How can a binder grip a site that is part helix and part loop, with greasy side chains beside positive charges and exposed backbone? That is the problem posed by an HTH domain-containing protein from Eubacteriales, approached here with a nanobody.

Target sequence: MSIHGVNARQLQIISILKEAKCTNTAELQEELGVSRRTLRTDIAYLKRVYPDKLITHRGRYTGGLEWVE

Starting nanobody: ELQLVESGGGLVQAGGSLTVSCAASGRISSIKILGWSRQAPGKERELVAGIFGKDITVYADSVKGRFTISRDNAKNTLYLQMNSLKPEDTAMYYCAASTGLDGKVGRPSEYDYWGQGTQVTVSG

Modelled complex:
């Protein structure tokens, strides 16, 4: 991954998603201890910079976020 | 207080390999990210590698595929394995630590603590 453009909280998001098969935003908020707005901003940034790696899964019971190596 | 001490620098021939180390002591629990930067004569400092936690790593494009950052948490030691070295890699190599979550990892001003550096010289 490129060293430019990311911060440590965003790397923590990647770390959580790499260890989890799929994680929703509520679980990420709880783990990170950040506001919903901050998390949405981080996810939007990561999706823009790494569009092929941060994947959103849709579905009421299977939805969530996945980091693809 | 957090202290960082680099070692392992030296002279190496182009195409060779070298590992530099950084020993961390003091208030290490406040560290959010560790990084390696370098500064060649007449140039600005640049971050070449960073590590978050155990294995989340980032690299500058100029060293990607050649350099590997790692850490040993039991020894509180950060490493930079440098392979396929080029004369352009000649620089003073500095270990750096950031305690912030919001700052950009590749920006030197986001690092609060710095070592004194270790010289790496690559001869052609």
């Amino acid at each position: 991954m490129s060293i430019h453009g990311v911060n440590a909280r965003q790397l923590q998001i990647i770390s959580i998603l790499k260890e989890a098969k799929c994680t929703n935003t509520a679980e990420l908020q709880e783990e990170l201890g950040v506001s919903r707005r901050t998390l949405r901003t981080d996810i939007a940034y990561l999706k823009r910079v790494y569009p092929d790696k941060l994947i959103t899964h849709r579905g009421r019971y299977t939805g969530g976020l996945e980091w693809v190596e | 207080e957090l202290q960082l001490v680099e070692s392992g620098g030296g002279l190496v021939q182009a195409g060779g390999s070298l590992t530099v180390s950084c020993a961390a002591s003091g208030r290490i629990s406040s560290i959010k990210i560790l990084g390696w930067s370098r500064q060649a004569p007449g140039k600005e400092r640049e971050l070449v590698a960073g590590i978050f936690g155990k294995d989340i790593t980032v690299y500058a494009d100029s060293v990607k595929g050649r350099f590997t950052i790692s850490r040993d948490n039991a020894k509180n030691t950060l490493y930079l394995q440098m392979n396929s070295l080029k004369p352009e890699d000649t620089a003073m190599y500095y270990c750096a630590a950031s305690t912030g979550l919001d700052g950009k990892v590749g920006r030197p001003s986001e690092y609060d603590y710095w070592g004194q550096g270790t010289q790496v010289t690559v001869s052609g």

Every structure, gain, loss and tie described here is computed rather than measured. Numbering runs sequentially along each chain, without an antibody scheme. Each mutant is made from the working design, the best one so far.

## Tryptophan at 105

Is binding worse or better with Val105→Trp? Far worse, by prediction. In CDR3, Val105 nestles against the target's Ile3, Val6 and Asn7 and pairs backbones with Val6. The mutant has no reliable pose, suggesting that an indole ring is too large here. Valine stays.

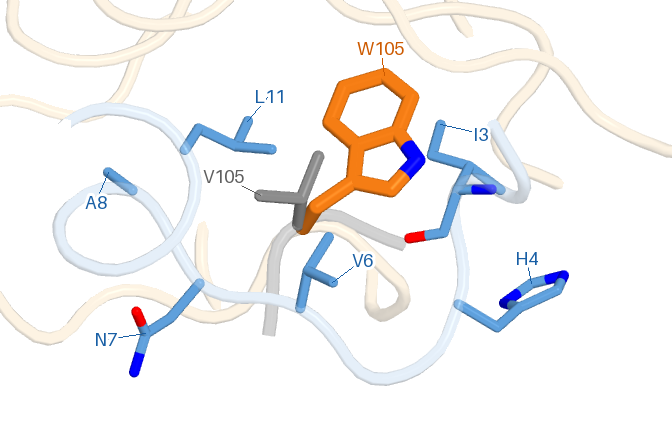
Val105→Trp laid onto the earlier pose, with the old side chain gray, the new one orange, and target residues including Ile3, Val6 and Asn7 blue. These views use one predicted model apiece and draw its polar contacts as dashes; some don't hold up in repeat predictions, and the text doesn't count them.

## Leucine at 56

Is the Ile56→Leu mutant a stronger binder or a weaker one? Neither; its predicted binding is about equal. In CDR2, Ile56 touches the target's Leu11, Ser15 and Lys18, whereas leucine touches Met1, Leu11 and Ile14. One hydrophobic fit seems to replace another, and the mutation is not kept.

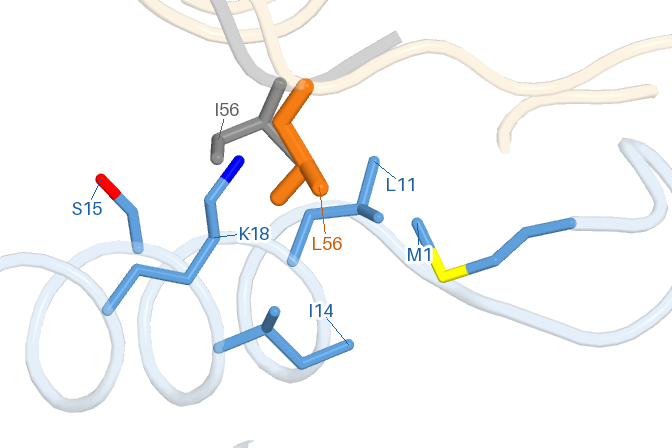
Ile56→Leu beside target Met1, Leu11, Ile14, Ser15 and Lys18.

## Aspartate at 56

What does Ile56→Asp do to affinity? It sharply reduces predicted affinity. Isoleucine's packing on the target helix gives way to an uncertain pose, probably because a carboxylate is costly to bury beside target Leu11. Isoleucine stays.

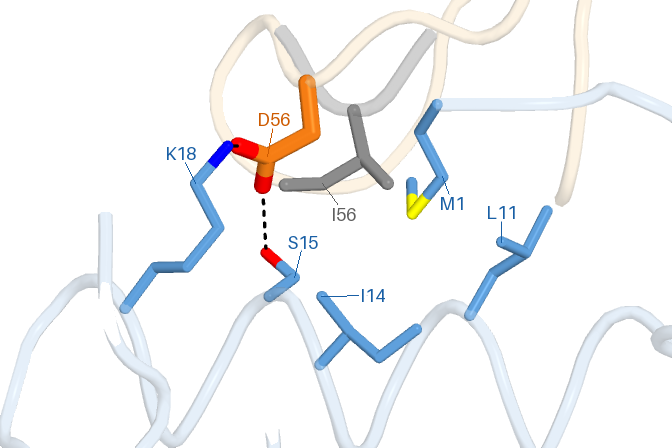
Ile56→Asp beside target Leu11, Ser15 and Lys18.

## Phenylalanine at 50

Does Gly50→Phe make the binder less sticky? Yes, much less in the model. This CDR2 glycine only grazes target Ile3, and the mutant cannot be placed with confidence. A ring may crowd the space the target needs, so glycine remains.

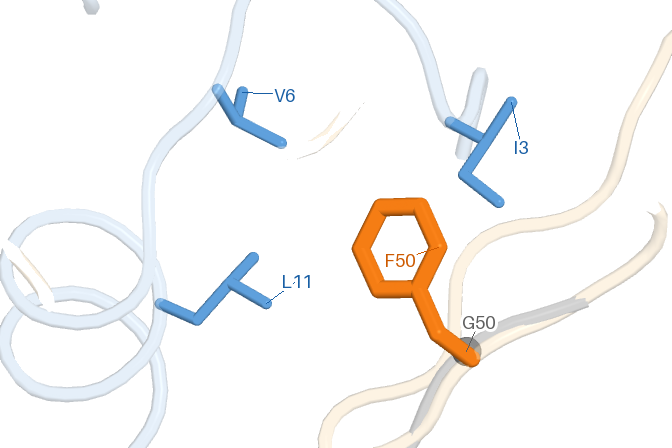
Gly50→Phe laid onto the earlier pose, near target Ile3, Val6 and Leu11.

## Tyrosine at 105

Does Val105→Tyr affect binding? It seems to: computed binding weakens greatly. No dependable pose replaces valine's fit against target Ile3, Val6 and Asn7. As with tryptophan, aromatic bulk is the likely trouble, and the mutation is dropped.

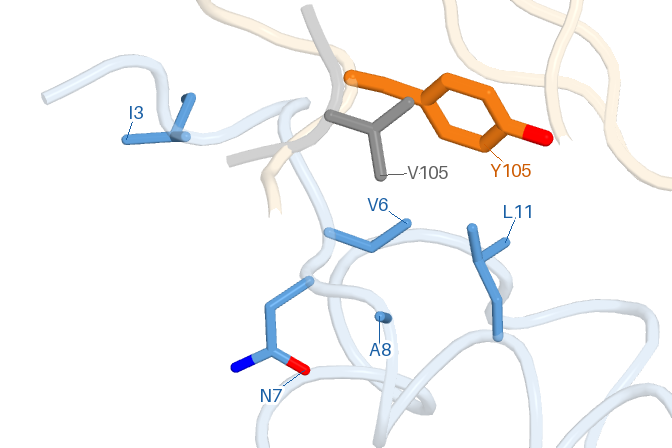
Val105→Tyr beside target Ile3, Val6 and Asn7.

## Positions 52 and 104

Could Phe52→Glu/Lys104→Tyr boost binding? No, a large loss is predicted. Phe52 in CDR2 lies against target Leu11, Gln12 and Ser15, while Lys104 in CDR3 brushes target Gly5 and Val6. The pose becomes uncertain and the pair is discarded. Trading a packed ring for a charge is the natural suspect, but neither mutation is tested alone.

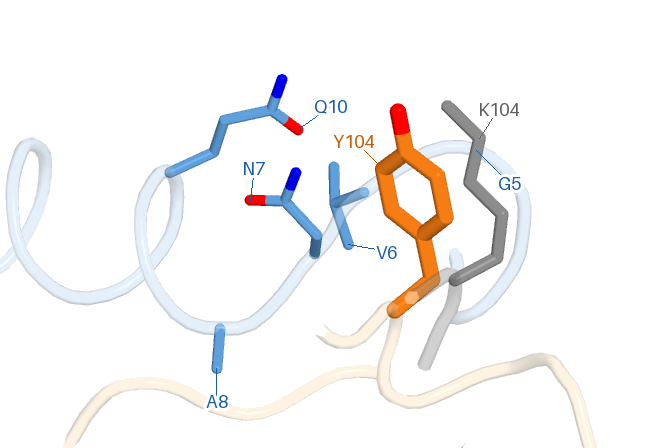
Lys104→Tyr laid onto the earlier pose, near target Gly5, Val6 and Asn7.

## Positions 33 and 58

Is binding worse or better with Ile33→Phe/Val58→Tyr? It is modelled as far worse. Ile33 in CDR1 skims target Leu11, and Val58 in CDR2 rests on target Met1, Ser2 and Ile3. No convincing complex emerges; either ring could overfill the interface, and neither is kept.

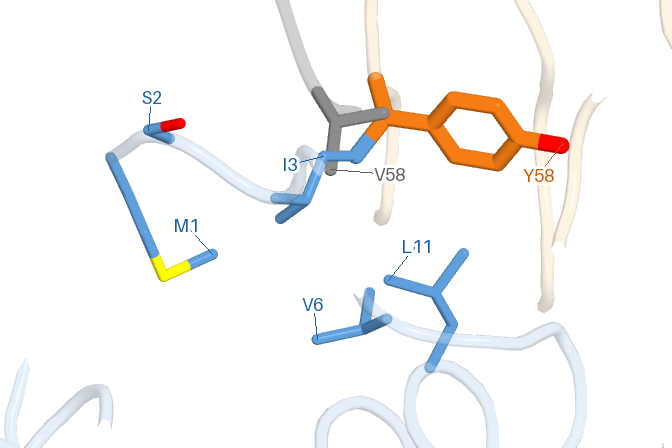
Val58→Tyr beside target Met1, Ser2 and Ile3.

## Tryptophan at 59

Does Tyr59→Trp give a stronger binder or a weaker one? A weaker one, by prediction. The backbone of Tyr59 in CDR2 hydrogen-bonds to that of target Met1 and Ile3. The mutant's placement is doubtful, perhaps because the larger ring disturbs this pairing. Tyrosine stays.

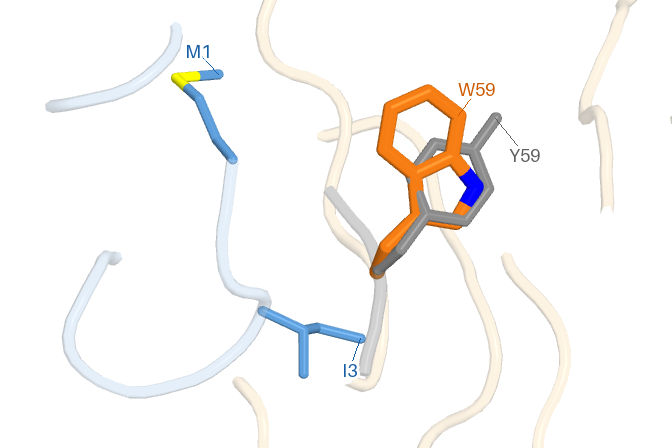
Tyr59→Trp laid onto the earlier pose, near target Met1 and Ile3.

## Serine at 57

What does Thr57→Ser do to affinity? It leaves computed affinity about the same. Either residue at this CDR2 position hardly reaches target Met1, so threonine's methyl group probably contributes little. The working design is unchanged.

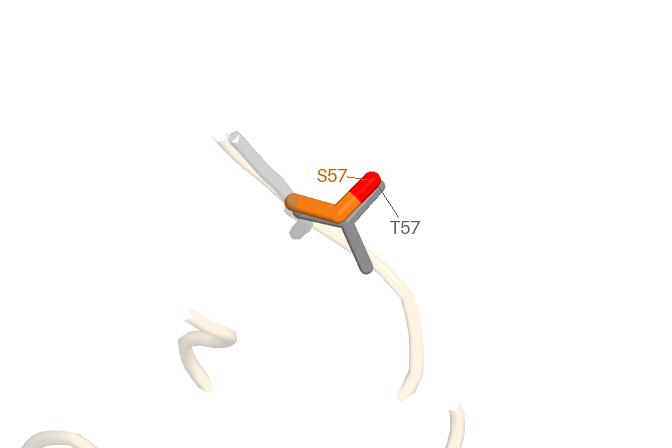
Thr57→Ser, with no target residue close enough to draw.

## Positions 32 and 106

Is the binder less sticky with Lys32→Val/Gly106→Ile? Yes, far less by prediction. Lys32 in CDR1 has no steady target contact, while Gly106 in CDR3 shares a backbone hydrogen bond with target Ile3. The mutant lacks a trustworthy pose and is dropped. A side chain at 106 may distort the loop, though the two effects cannot be separated.

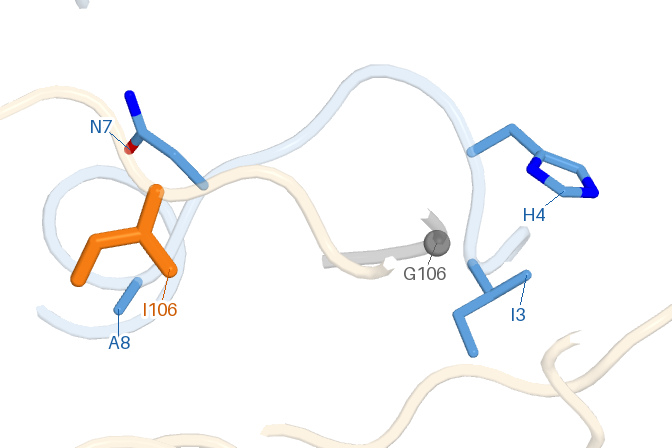
Gly106→Ile laid onto the earlier pose, near target Ile3, His4 and Asn7.

## Arginine at 106

Does Gly106→Arg affect binding? It seems to: modelled binding falls steeply. Where glycine bonds to target Ile3, arginine yields no reliable arrangement. This single mutation suggests that the position needs glycine's small size or backbone freedom, and glycine stays.

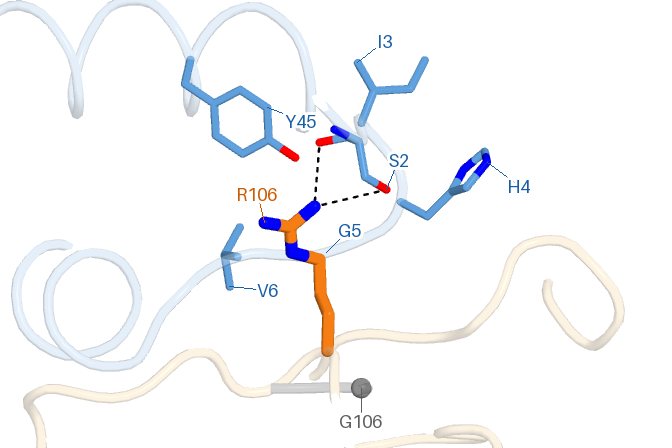
Gly106→Arg beside target Ile3, His4, Gly5 and Tyr45.

## Valine at 56

Could Ile56→Val boost binding? Yes, it is predicted to. Valine keeps target Leu11 and Ser15 and touches Ile14 instead of Lys18. The binder's Asp55 gains a backbone hydrogen bond to target Lys18, while its Gly106 loses the bond to target Ile3. Being shorter than isoleucine or leucine yet still hydrophobic, valine may let CDR2 settle closer to the helix. This becomes the working design.

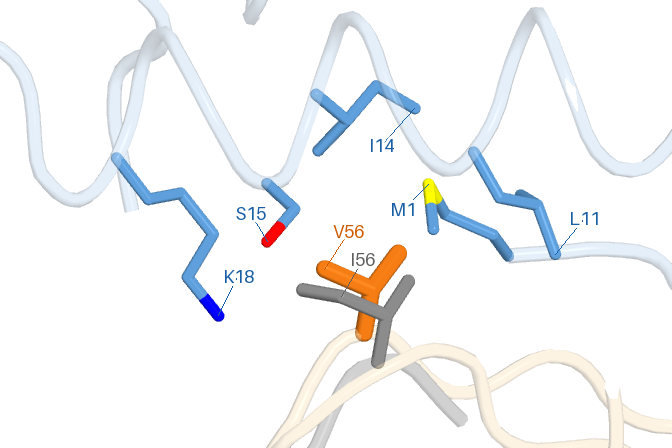
Ile56→Val beside target Leu11, Ile14, Ser15 and Lys18.

## Positions 57 and 59

Is binding worse or better with Thr57→Leu/Tyr59→Val? Far worse, as computed. Thr57 grazes target Met1 and Tyr59 pairs with the target's N-terminal backbone, but the mutant has no well-defined pose. Either mutation might unsettle this stretch of CDR2, and neither is carried forward.

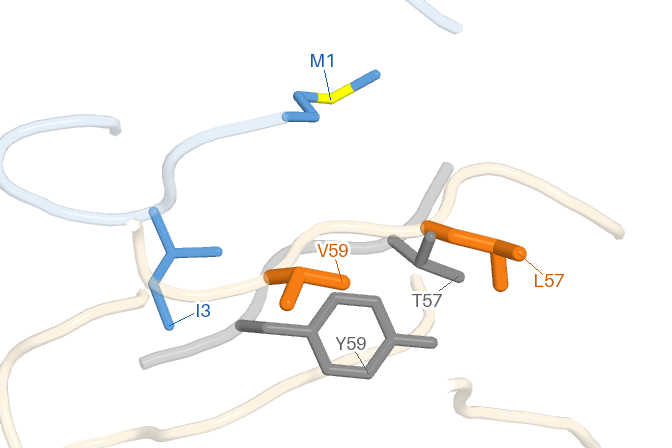
Thr57→Leu/Tyr59→Val beside target Met1 and Ile3.

## Valine at 55

Is the Asp55→Val mutant a stronger binder or a weaker one? A much weaker one is predicted. This CDR2 position keeps its backbone hydrogen bond to target Lys18 but loses the salt bridge with it. The charge pair probably matters greatly, since the return of Gly106's bond to target Ile3 does not compensate. Aspartate stays.

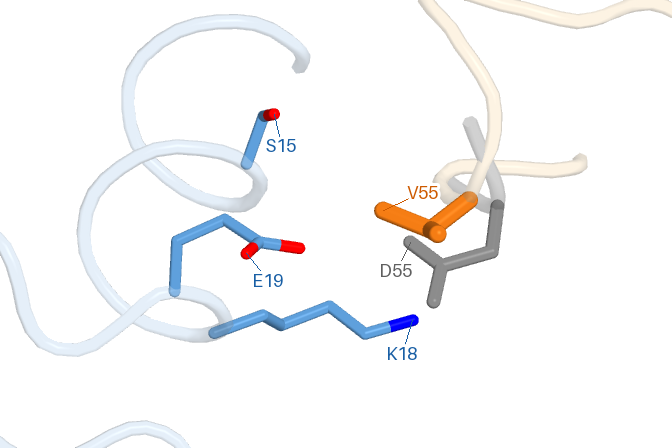
Asp55→Val beside target Ser15, Lys18 and Glu19.

## Tyrosine at 57

What does Thr57→Tyr do to affinity? It reduces it, in the model. A glancing contact with target Met1 becomes a backbone hydrogen bond, and the binder's Val105 reaches target Leu11. However, the binder's Ile33, Val56 and Val58 lose their packing on target Ala8, Leu11 and Ser2, respectively. The lost packing apparently outweighs the gains, so threonine remains.

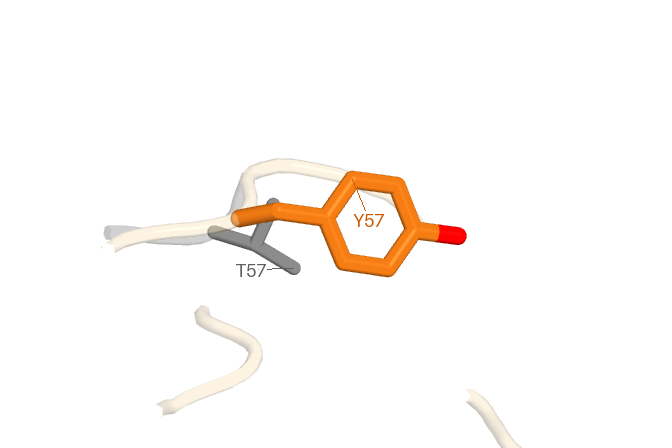
Thr57→Tyr, with no target residue close enough to draw.

## Positions 33 and 100

Does Ile33→Val/Gly100→Ser make the binder less sticky? No, it is predicted to become stickier. Before and after, position 33 rests against target Ala8, which position 100 in CDR3 only brushes. The binder's Val58 loses contact with target Leu11. These contacts do not explain the gain, and neither mutation can be credited alone. Both join the working design.

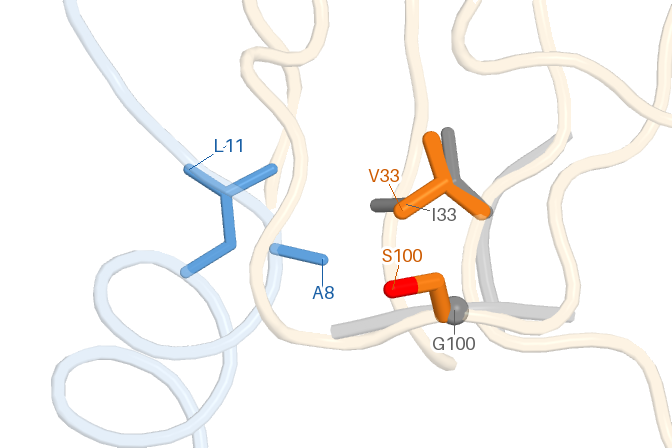
Ile33→Val/Gly100→Ser beside target Ala8 and Leu11.

## Leucine at 98

Does Ser98→Leu affect binding? It seems to: computed binding improves. Serine at this CDR3 position has no steady contact, and leucine just reaches target Ala8. Elsewhere, Val58 regains target Leu11 and framework residues Asp61 and Lys64 hydrogen-bond to target Ser2, although Val105 leaves target Ile3. The benefit may be indirect, through a shift in how the nanobody sits. The mutation is kept.

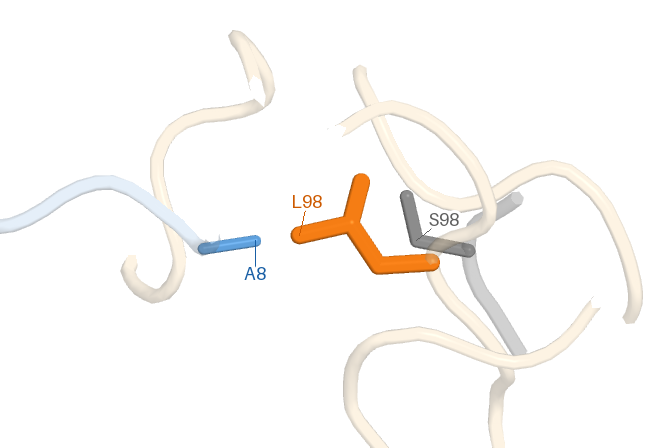
Ser98→Leu beside target Ala8.

## Glycine at 59

Could Tyr59→Gly boost binding? No, it is expected to stay about level. Glycine preserves the backbone bonds to target Met1 and Ile3, though Val58 loses target Leu11 and Lys64 loses target Ser2. Position 59 apparently works through its backbone, which needs no ring but may be disturbed by an ill-fitting side chain. Tyrosine stays.

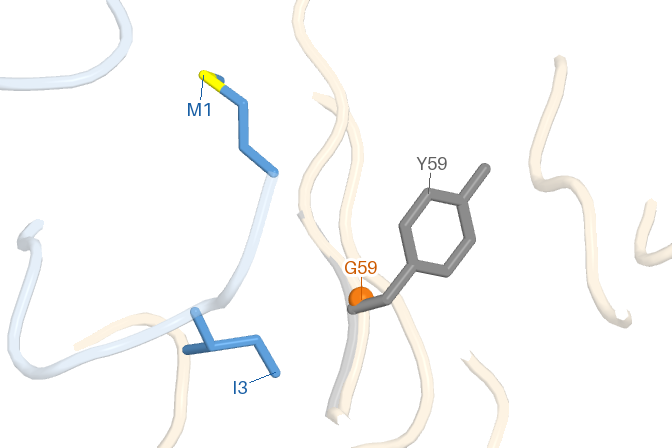
Tyr59→Gly beside target Met1 and Ile3.

## What this target wants

The best design overall carries Ile33→Val/Ile56→Val/Ser98→Leu/Gly100→Ser and is predicted to bind far better than the start.

Final sequence: ELQLVESGGGLVQAGGSLTVSCAASGRISSIKVLGWSRQAPGKERELVAGIFGKDVTVYADSVKGRFTISRDNAKNTLYLQMNSLKPEDTAMYYCAALTSLDGKVGRPSEYDYWGQGTQVTVSG

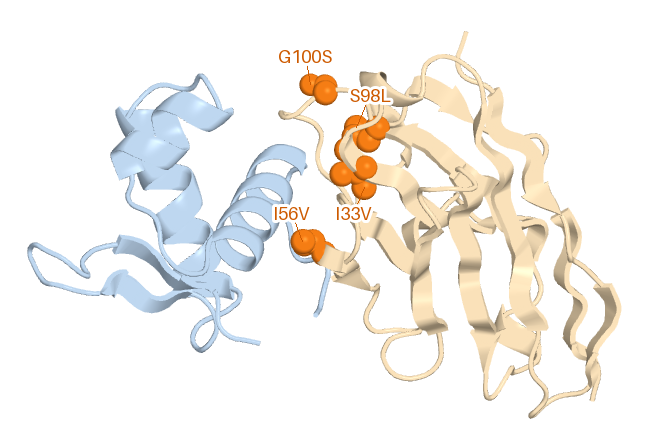
The final complex, with the target pale blue, the binder pale orange and side chains that differ from the start as orange spheres.

Along the target's helix, the predictions favor a binder with a small hydrophobic residue at 56 and a negative charge at 55 facing target Lys18, with Phe52 packed alongside. At the start of that helix, the binder's Leu101 lies on target Ala8 and Arg9, and its Asp102 forms a salt bridge with Arg9, though neither binder position is varied here. Leucine at 98 is favored nearby, as is the pair Val33 and Ser100.

Along the target's N-terminal loop, the models favor backbone pairing through binder positions 59 and 105, compact valines at 58 and 105, and polar residues at 61 and 64 reaching target Ser2. They argue against aromatic bulk at 50, 57 or 105, tryptophan at 59, a large side chain at 106, aspartate at 56 and loss of the charge at 55.